The site on this universal stress protein posed a mixed chemical problem: exposed aromatic and aliphatic side chains lay among charged residues and open stretches of loop backbone. A binder had to cover the greasy parts without leaving polar groups short of partners.

Target sequence: MGKIKKILFCTDFSNNSNWAFSYAVDLAKIYRAFLYIIHVISKGEYLDHISIYIPPDVYKKIEEENERYINESFKENCLPQLGDYKDYEFIIKQGTPFVEIIKFAKEKKVDIIMMGTHGKTALTHVLFGSTAENVVRKAPCPVLTIRHPSKQIDI

Starting design, a helical minibinder of 64 residues: QDEFDRPEKEFLKVMDETSKKYKKLLREHPEKREEIEEAQEDQRRQQLMEFKIVERVYKEEEGQ

Structure prediction before any mutation:
Amino acid sequence: MGKIKKILFCTDFSNNSNWAFSYAVDLAKIYRAFLYIIHVISKGEYLDHISIYIPPDVYKKIEEENERYINESFKENCLPQLGDYKDYEFIIKQGTPFVEIIKFAKEKKVDIIMMGTHGKTALTHVLFGSTAENVVRKAPCPVLTIRHPSKQIDI
Amino acid sequence: QDEFDRPEKEFLKVMDETSKKYKKLLREHPEKREEIEEAQEDQRRQQLMEFKIVERVYKEEEGQ
């Protein structure tokens, strides 16, 4: 009957991810599946640049504050969409996004990975490596990518 | 300037470097303008979020 009992949704709290999350909640409700919601903290360009100037104990405080910010982002962007659905867990990891996503998917034996992508898929890998591209290529299970409706400018 | 000004100084430097990167991308790929501008905004948003976090920690250190 239902093959989907564990769903892994990956978020970076972008507009694409927040839009895609509604589909993950819908699928979780339809299948009565447990919904893992993962965010992977990776150093962006500013943190990577400034980290050499920061003592380790101050950097630890920055990591703690970053986790606080991430939990606030979950409360603002994901929690309202969950509504009354209670079969979920929010997971914060640190590292390379696609690596941590795939590792978690294997560990929990998730049945499907869901994630948003850019609205214009052809450009994503030209400008920078895409988490979605790597997850699709390397995942141990089906991957459902959900594209935000493009901002088609009808002029 | 003292060491508490360094987060802002380095933030402005990174923002300038990012602006130059996307200016070059727009020049090299004019047909992809909308996509490049979206990527630029996403990166600016992450840089600003990171700066606010560092600034909050430094403000806490100052206020203690």
């Amino acid at each position: 009957m239902g093959k989907i009992k564990k769903i892994l949704f990956c978020t970076d709290f972008s507009n694409n991810s927040n839009w895609a999350f509604s589909y993950a909640v819908d699928l979780a409700k339809i299948y009565r599946a447990f919904l893992y919601i993962i965010h992977v903290i990776s150093k962006g360009e500013y943190l990577d640049h400034i980290s050499i100037y920061i003592p380790p104990d101050v950097y630890k405080k920055i990591e703690e504050e970053n986790e606080r910010y991430i939990n606030e982002s979950f409360k603002e962007n994901c929690l309202p969409q969950l509504g009354d659905y209670k079969d979920y867990e929010f997971i914060i990891k640190q590292g390379t996004p696609f690596v941590e996503i795939i590792k978690f998917a294997k560990e929990k034996k998730v049945d499907i990975i869901m994630m948003g992508t850019h609205g214009k898929t052809a450009l994503t890998h030209v400008l920078f490596g895409s988490t979605a591209e790597n997850v699709v290529r390397k995942a141990p299970c089906p991957v459902l990518t959900i594209r935000h409706p493009s901002k088609q400018i009808d002029i | 300037q003292d060491e508490f000004d360094r987060p802002e100084k380095e933030f402005l430097k990174v923002m300038d470097e990012t602006s130059k990167k996307y200016k070059k991308l727009l020049r090299e790929h004019p047909e992809k303008r909308e996509e490049i501008e979206e990527a630029q905004e996403d990166q600016r948003r992450q840089q600003l979020m990171e700066f606010k976090i560092v600034e909050r920690v430094y403000k806490e250190e100052e206020g203690q």

All structures and outcomes here were computed, and no assay was involved. Each trial introduced substitutions into the best binder so far, called the reference.

## Trial 1

Relative to the starting design, Ile36→Val made the predicted interaction neither stronger nor weaker. The shorter side chain on helix 2 lost its contact with target Leu123, which appeared dispensable. Ile36 stayed.

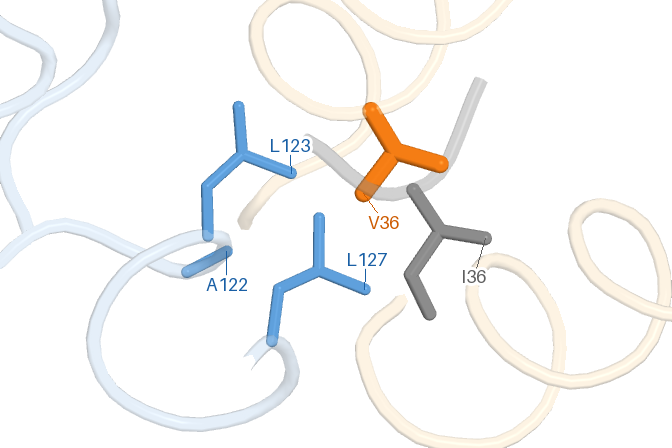
Ile36→Val near target Leu123, with the old side chain gray, the new one orange and target residues blue. Throughout, dashed lines are the polar contacts of just the one model drawn; the description keeps to bonds found in a majority of the models.

## Trial 2

The Phe11→Tyr change seemed to help predicted binding and entered the reference. Either ring on helix 1 lay against target Tyr46, but the pose shifted, and binder Glu38 gained hydrogen bonds to target Ser130. The added hydroxyl may therefore have acted indirectly.

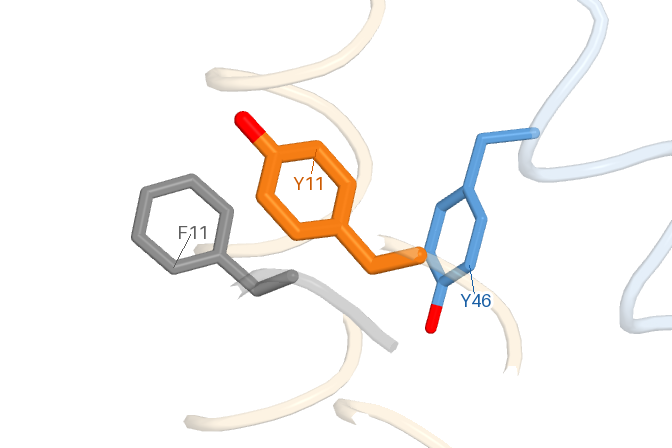
Phe11→Tyr beside target Tyr46.

## Trial 3

Under Pro7→Leu + Glu17→Arg + Glu34→Asp, the modelled interface became stronger, and all three were kept. Leu7 retained a backbone hydrogen bond to target Tyr46 and added nonpolar contact with target Ile50 and Ile54. Arg17 brought a positive charge near target Glu45, while Asp34 kept the bond to target His125 and reached target Leu123. Their individual effects were not separated here.

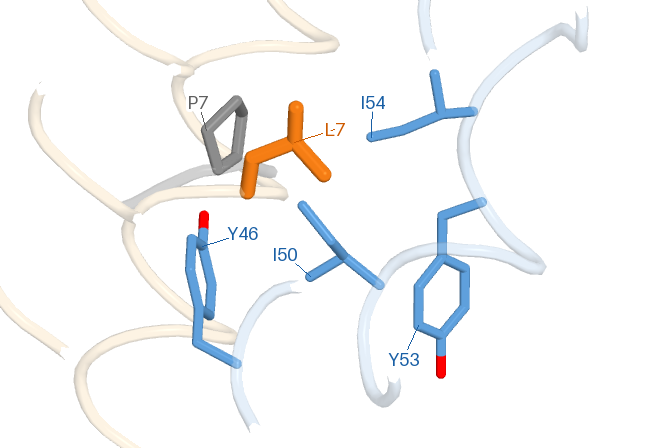
Pro7→Leu among target Tyr46, Ile50, Tyr53 and Ile54.

## Trial 4

As a result of Gln46→Tyr, predicted affinity decreased. This helix 2 glutamine had hydrogen-bonded to the backbone of target Ser42 and touched target Gly44, whereas tyrosine merely rested against Ser42. The slim amide probably suited that backbone better, and it stayed.

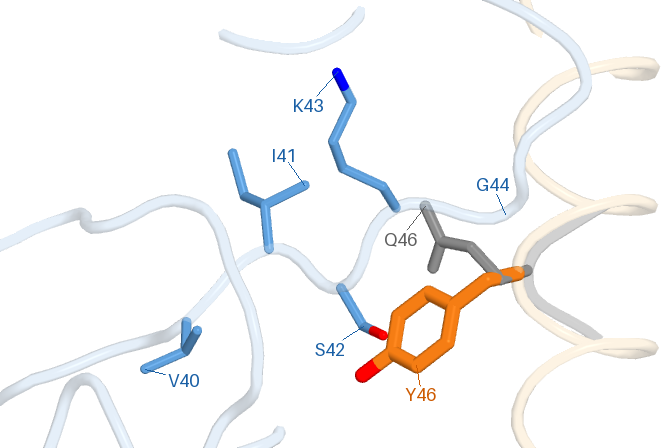
Gln46→Tyr beside target Ser42, Lys43 and Gly44.

## Trial 5

The Leu7→Val + Tyr11→Gln + Arg45→Gln variant showed poorer predicted binding and was dropped. Val7 no longer reached target Ile54, although Gln11 and Gln45 still met target Tyr46 and Thr121, respectively. Thinner hydrophobic cover from helix 1 was a plausible cause.

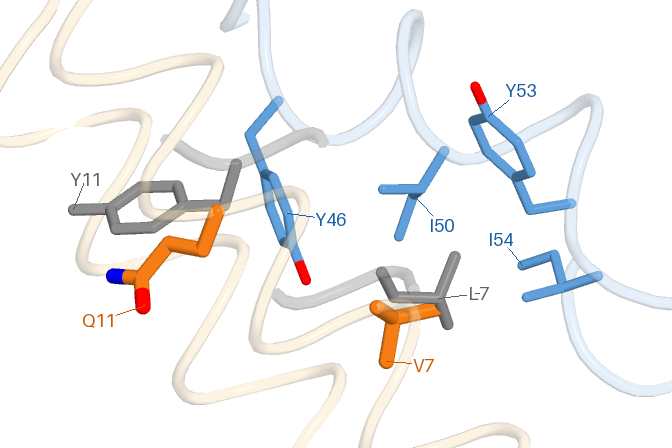
Leu7→Val and Tyr11→Gln near target Tyr46, Ile50 and Ile54.

## Trial 6

Relative to the reference, Leu7→Trp + Val14→Ser + Glu37→Val weakened the computed interaction. Trp7 added contact with target Tyr53, but binder Arg6 and Glu10 lost theirs, suggesting that the large ring displaced them. Ser14 gave up target His49, and position 37 stayed peripheral. None was kept.

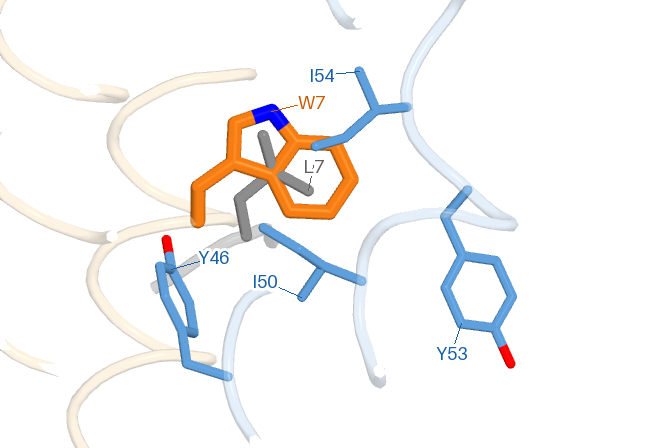
Leu7→Trp against target Ile50, Tyr53 and Ile54.

## Trial 7

The Arg6→Tyr change seemed to do nothing for predicted binding, so Arg6 remained. Both side chains leaned on target Tyr53, and an aromatic partner apparently offered no net advantage.

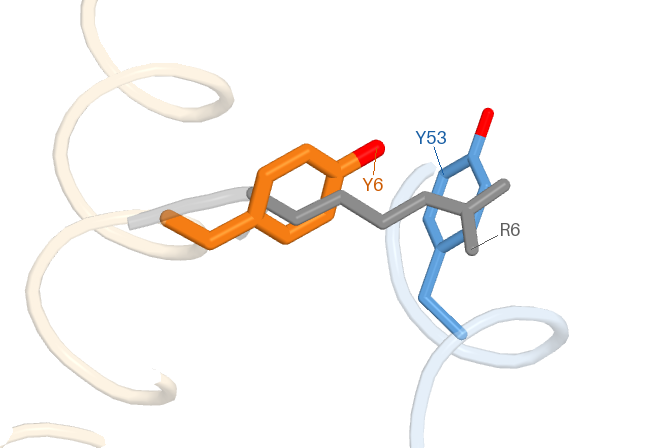
Arg6→Tyr beside target Tyr53.

## Trial 8

Under Asp34→Gly + Glu38→Lys + Arg56→Pro, the predicted interface became far weaker, and the set was discarded. The variant could not be placed reliably, so its contacts were unknown. In the reference, Asp34 and Glu38 had hydrogen-bonded to target His125 and Ser130, and Arg56 had paired with target Glu65. Besides removing those groups, the set may have destabilized helix 2 through glycine and proline.

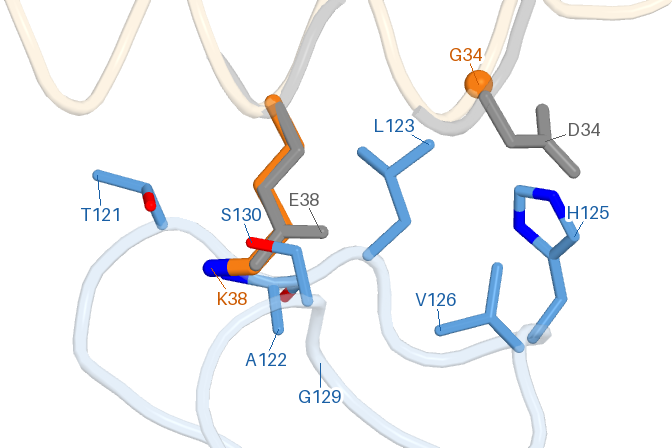
Glu38→Lys and Asp34→Gly, laid onto the earlier pose, near target His125 and Ser130.

## Trial 9

As a result of Glu50→Ile + Glu60→Tyr, expected affinity fell sharply, and neither was retained. Glu50 had hydrogen-bonded to the backbone of target Gly44, Tyr46 and Leu47 at the start of a helix, where exposed amides welcome a carboxylate. Isoleucine offered only nonpolar contact, the likelier source of harm. Tyr60 removed a negative charge near target Glu65 but found no lasting partner.

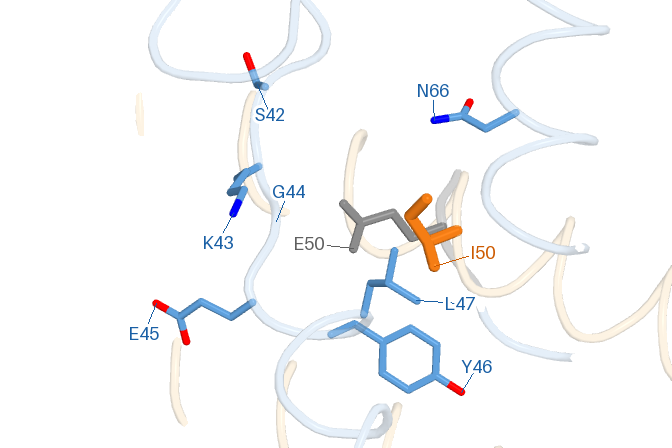
Glu50→Ile at target Gly44, Tyr46 and Leu47.

## Trial 10

The Glu10→Val + Arg45→Glu variant showed poorer modelled binding and was set aside. Val10 traded a hydrogen bond to target His49 for nonpolar contact with target Tyr46 and Ile50. Glu45 on the binder still touched target Thr121. Either the lost bond or the reversed charge could have been responsible.

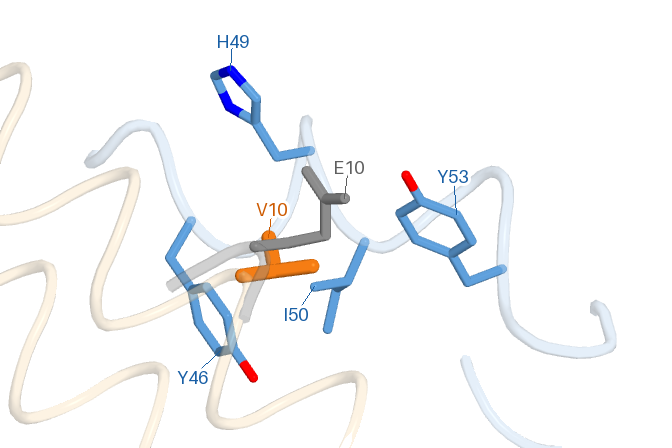
Glu10→Val among target Tyr46, His49, Ile50 and Tyr53.

## Trial 11

Relative to the reference, Asp34→Glu left the predicted interaction about as strong, and Asp34 stayed. Glutamate kept the hydrogen bond to target His125 while losing contact with target Leu123 and Val126. This reversal suggested that the gain in trial 3 had come from Leu7, Arg17 or both.

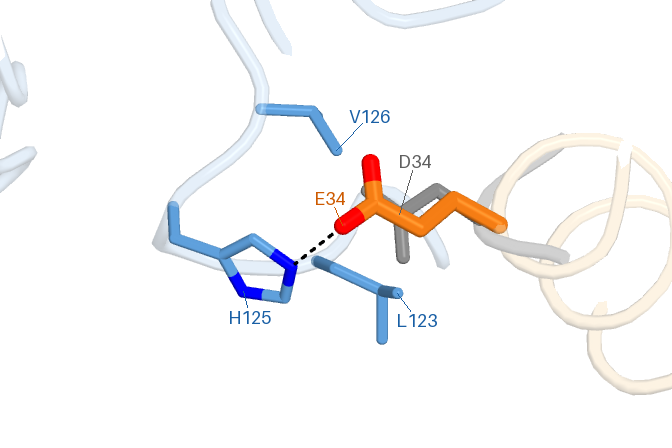
Asp34→Glu near target Leu123, His125 and Val126.

## Trial 12

The Met49→His + Glu60→Lys change seemed to help in the prediction, and the pair joined the reference. Where methionine had lacked a stable partner, binder His49 hydrogen-bonded to target Asn66 and lay against target Tyr69. Lys60 turned a likely repulsion from target Glu65 into a salt bridge, despite nearby target Arg68. Either could have supplied the benefit.

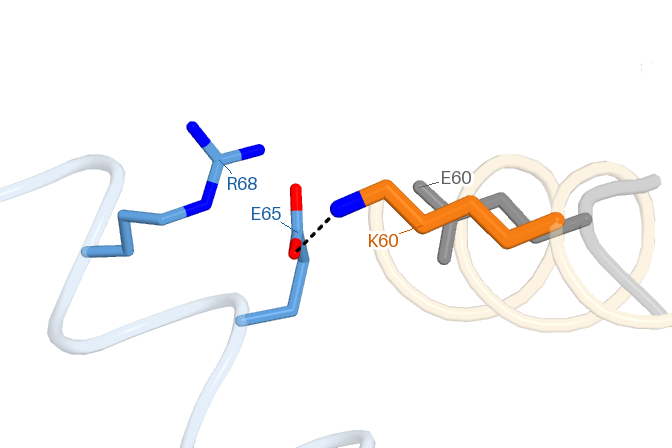
Glu60→Lys near target Glu65 and Arg68.

## Trial 13

Under Glu3→Tyr + Asp42→Leu + Val54→Glu, the computed interface became much weaker, and the reference stood. Val54 had nestled against target Tyr46 and Ile62. Glutamate hydrogen-bonded to that tyrosine, but probably paid heavily for bringing a charge into greasy surroundings. Tyr3 met target Ile54 and Leu42 stayed on target Thr121, though neither could be cleared of blame.

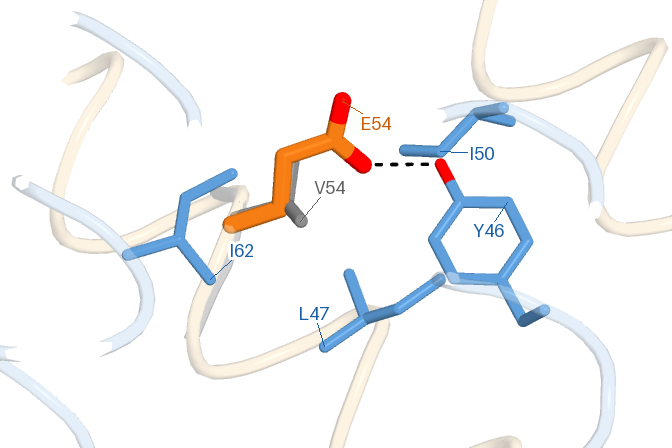
Val54→Glu among target Tyr46, Leu47, Ile50 and Ile62.

## Trial 14

As a result of Glu10→Asp + Lys21→Met + Phe51→Ile, predicted affinity decreased, and none was kept. The shorter Asp10 hydrogen-bonded to target Tyr53 in place of His49. Met21 forfeited the salt bridge to target Glu45, and Ile51 met target Tyr46 without an aromatic ring. Each might have contributed.

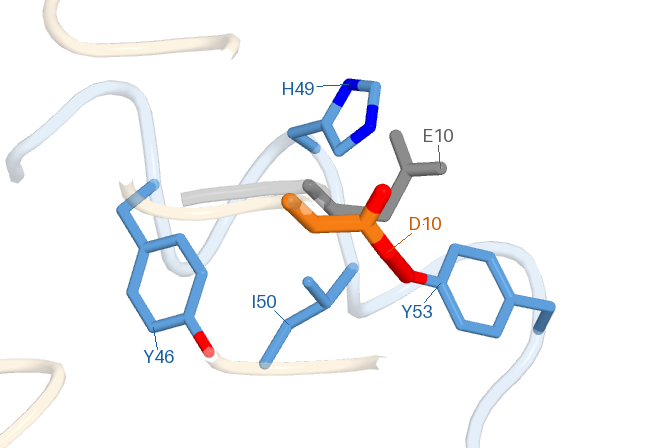
Glu10→Asp near target His49 and Tyr53.

## Trial 15

The Glu38→Gln + Gln43→Lys variant showed far poorer predicted binding and was dropped. Gln38 lost the hydrogen bonds to target Ser130, bonding instead to the backbone of target Leu123, so the serine may have favored a carboxylate. The new lysine lost glutamine's bond to the backbone of target Lys43, and binder Lys21 parted from target Glu45. The two effects could not be disentangled.

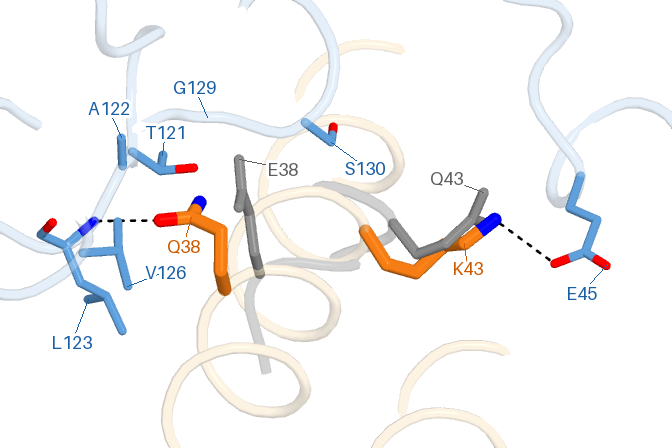
Glu38→Gln and Gln43→Lys with target Glu45, Leu123 and Ser130.

## Trial 16

Relative to the reference, Lys21→Arg made the modelled interaction neither stronger nor weaker. The salt bridge from helix 1 to target Glu45 survived, suggesting that either positive group would serve. Lys21 remained.

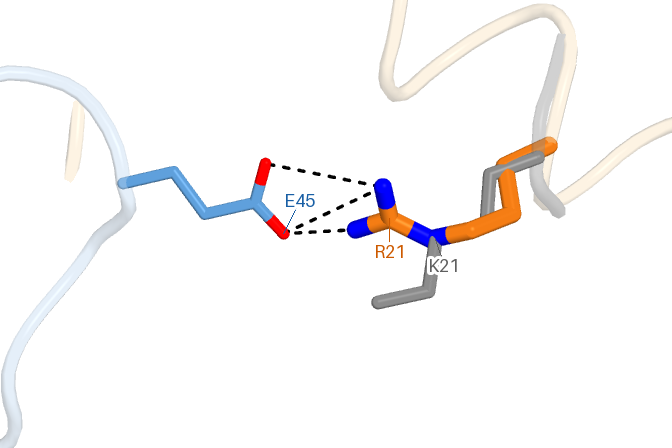
Lys21→Arg beside target Glu45.

## Trial 17

The Glu10→Asp + Glu50→Ala change seemed to hurt predicted binding and was not adopted. Asp10 again moved its hydrogen bond from target His49 to Tyr53. Ala50 touched only target Leu47 and lost the backbone hydrogen bonds. This echoed trial 9, although neither trial changed Glu50 alone.

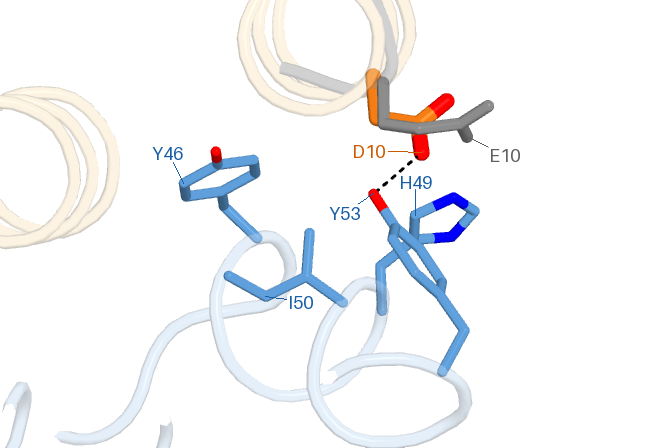
Glu10→Asp among target Tyr46, His49, Ile50 and Tyr53.

## Trial 18

Under Val57→Gln, the predicted interface became far weaker, so Val57 stayed. Valine on helix 2 had fitted against target Lys61, Ile62 and Glu65, whereas glutamine kept only Ile62. Binder Lys60 also lost its bridge to target Glu65, and distant binder Asp34 its bond to target His125. The longer, polar side chain probably disturbed the seating of the whole helix.

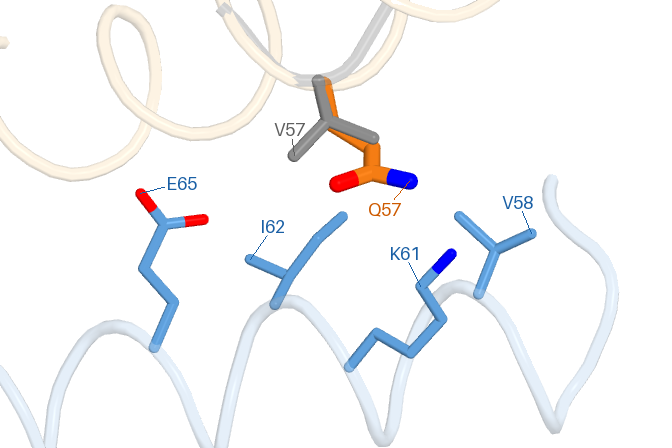
Val57→Gln near target Lys61, Ile62 and Glu65, with the old binder laid onto the new pose.

## Trial 19

With Ile53→Leu, expected affinity held, and Ile53 remained. Leucine preserved contact with target Ile62, Glu65 and Asn66 but not Tyr69, so this patch appeared to tolerate either aliphatic shape.

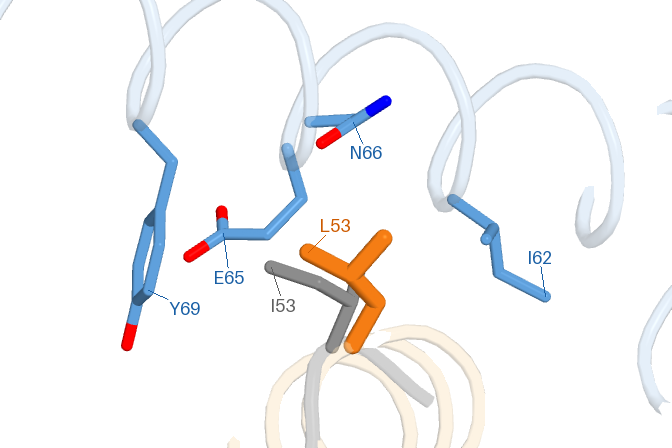
Ile53→Leu among target Ile62, Glu65, Asn66 and Tyr69.

## The resulting design and the target's preferences

The best design came from trial 12 and carried Pro7→Leu + Phe11→Tyr + Glu17→Arg + Glu34→Asp + Met49→His + Glu60→Lys. Its interface was confidently modelled, and it was predicted to bind far better than the start.

Final sequence: QDEFDRLEKEYLKVMDRTSKKYKKLLREHPEKRDEIEEAQEDQRRQQLHEFKIVERVYKKEEGQ

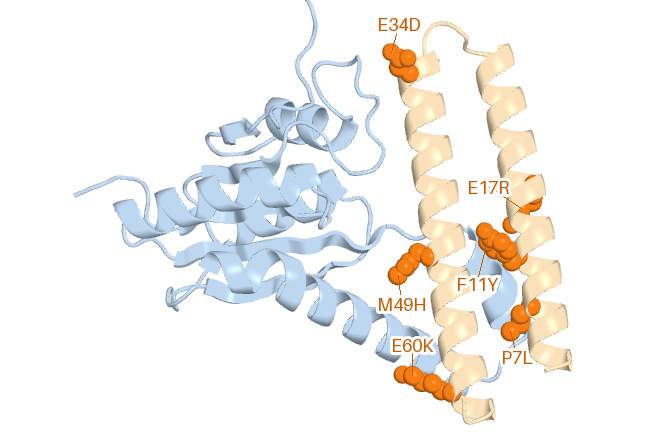
The final complex, with the target pale blue, the binder pale orange and side chains that differ from the start as orange spheres.

On binder helix 1, the predictions favored leucine at position 7 against target Ile50 and Ile54, tyrosine at 11 against target Tyr46, glutamate at 10 for target His49, and positive residues at 17 and 21 around target Glu45.

On helix 2, they favored acids at 34 and 38 for target His125 and Ser130, with glutamine at 46 and glutamate at 50 to satisfy the target's backbone. Around target Ile62 they preferred aliphatic residues: isoleucine or leucine at 53 and valine at 54 and 57. Histidine at 49 and positive residues at 56 and 60 complemented target Asn66 and Glu65, respectively.

The clearest things to avoid, each isolated by a single substitution, were glutamine at 57 and tyrosine at 46. With less certainty, combined substitutions argued against a charge at 54, loss of the carboxylate at 38 or 50, and helix-breaking residues in helix 2.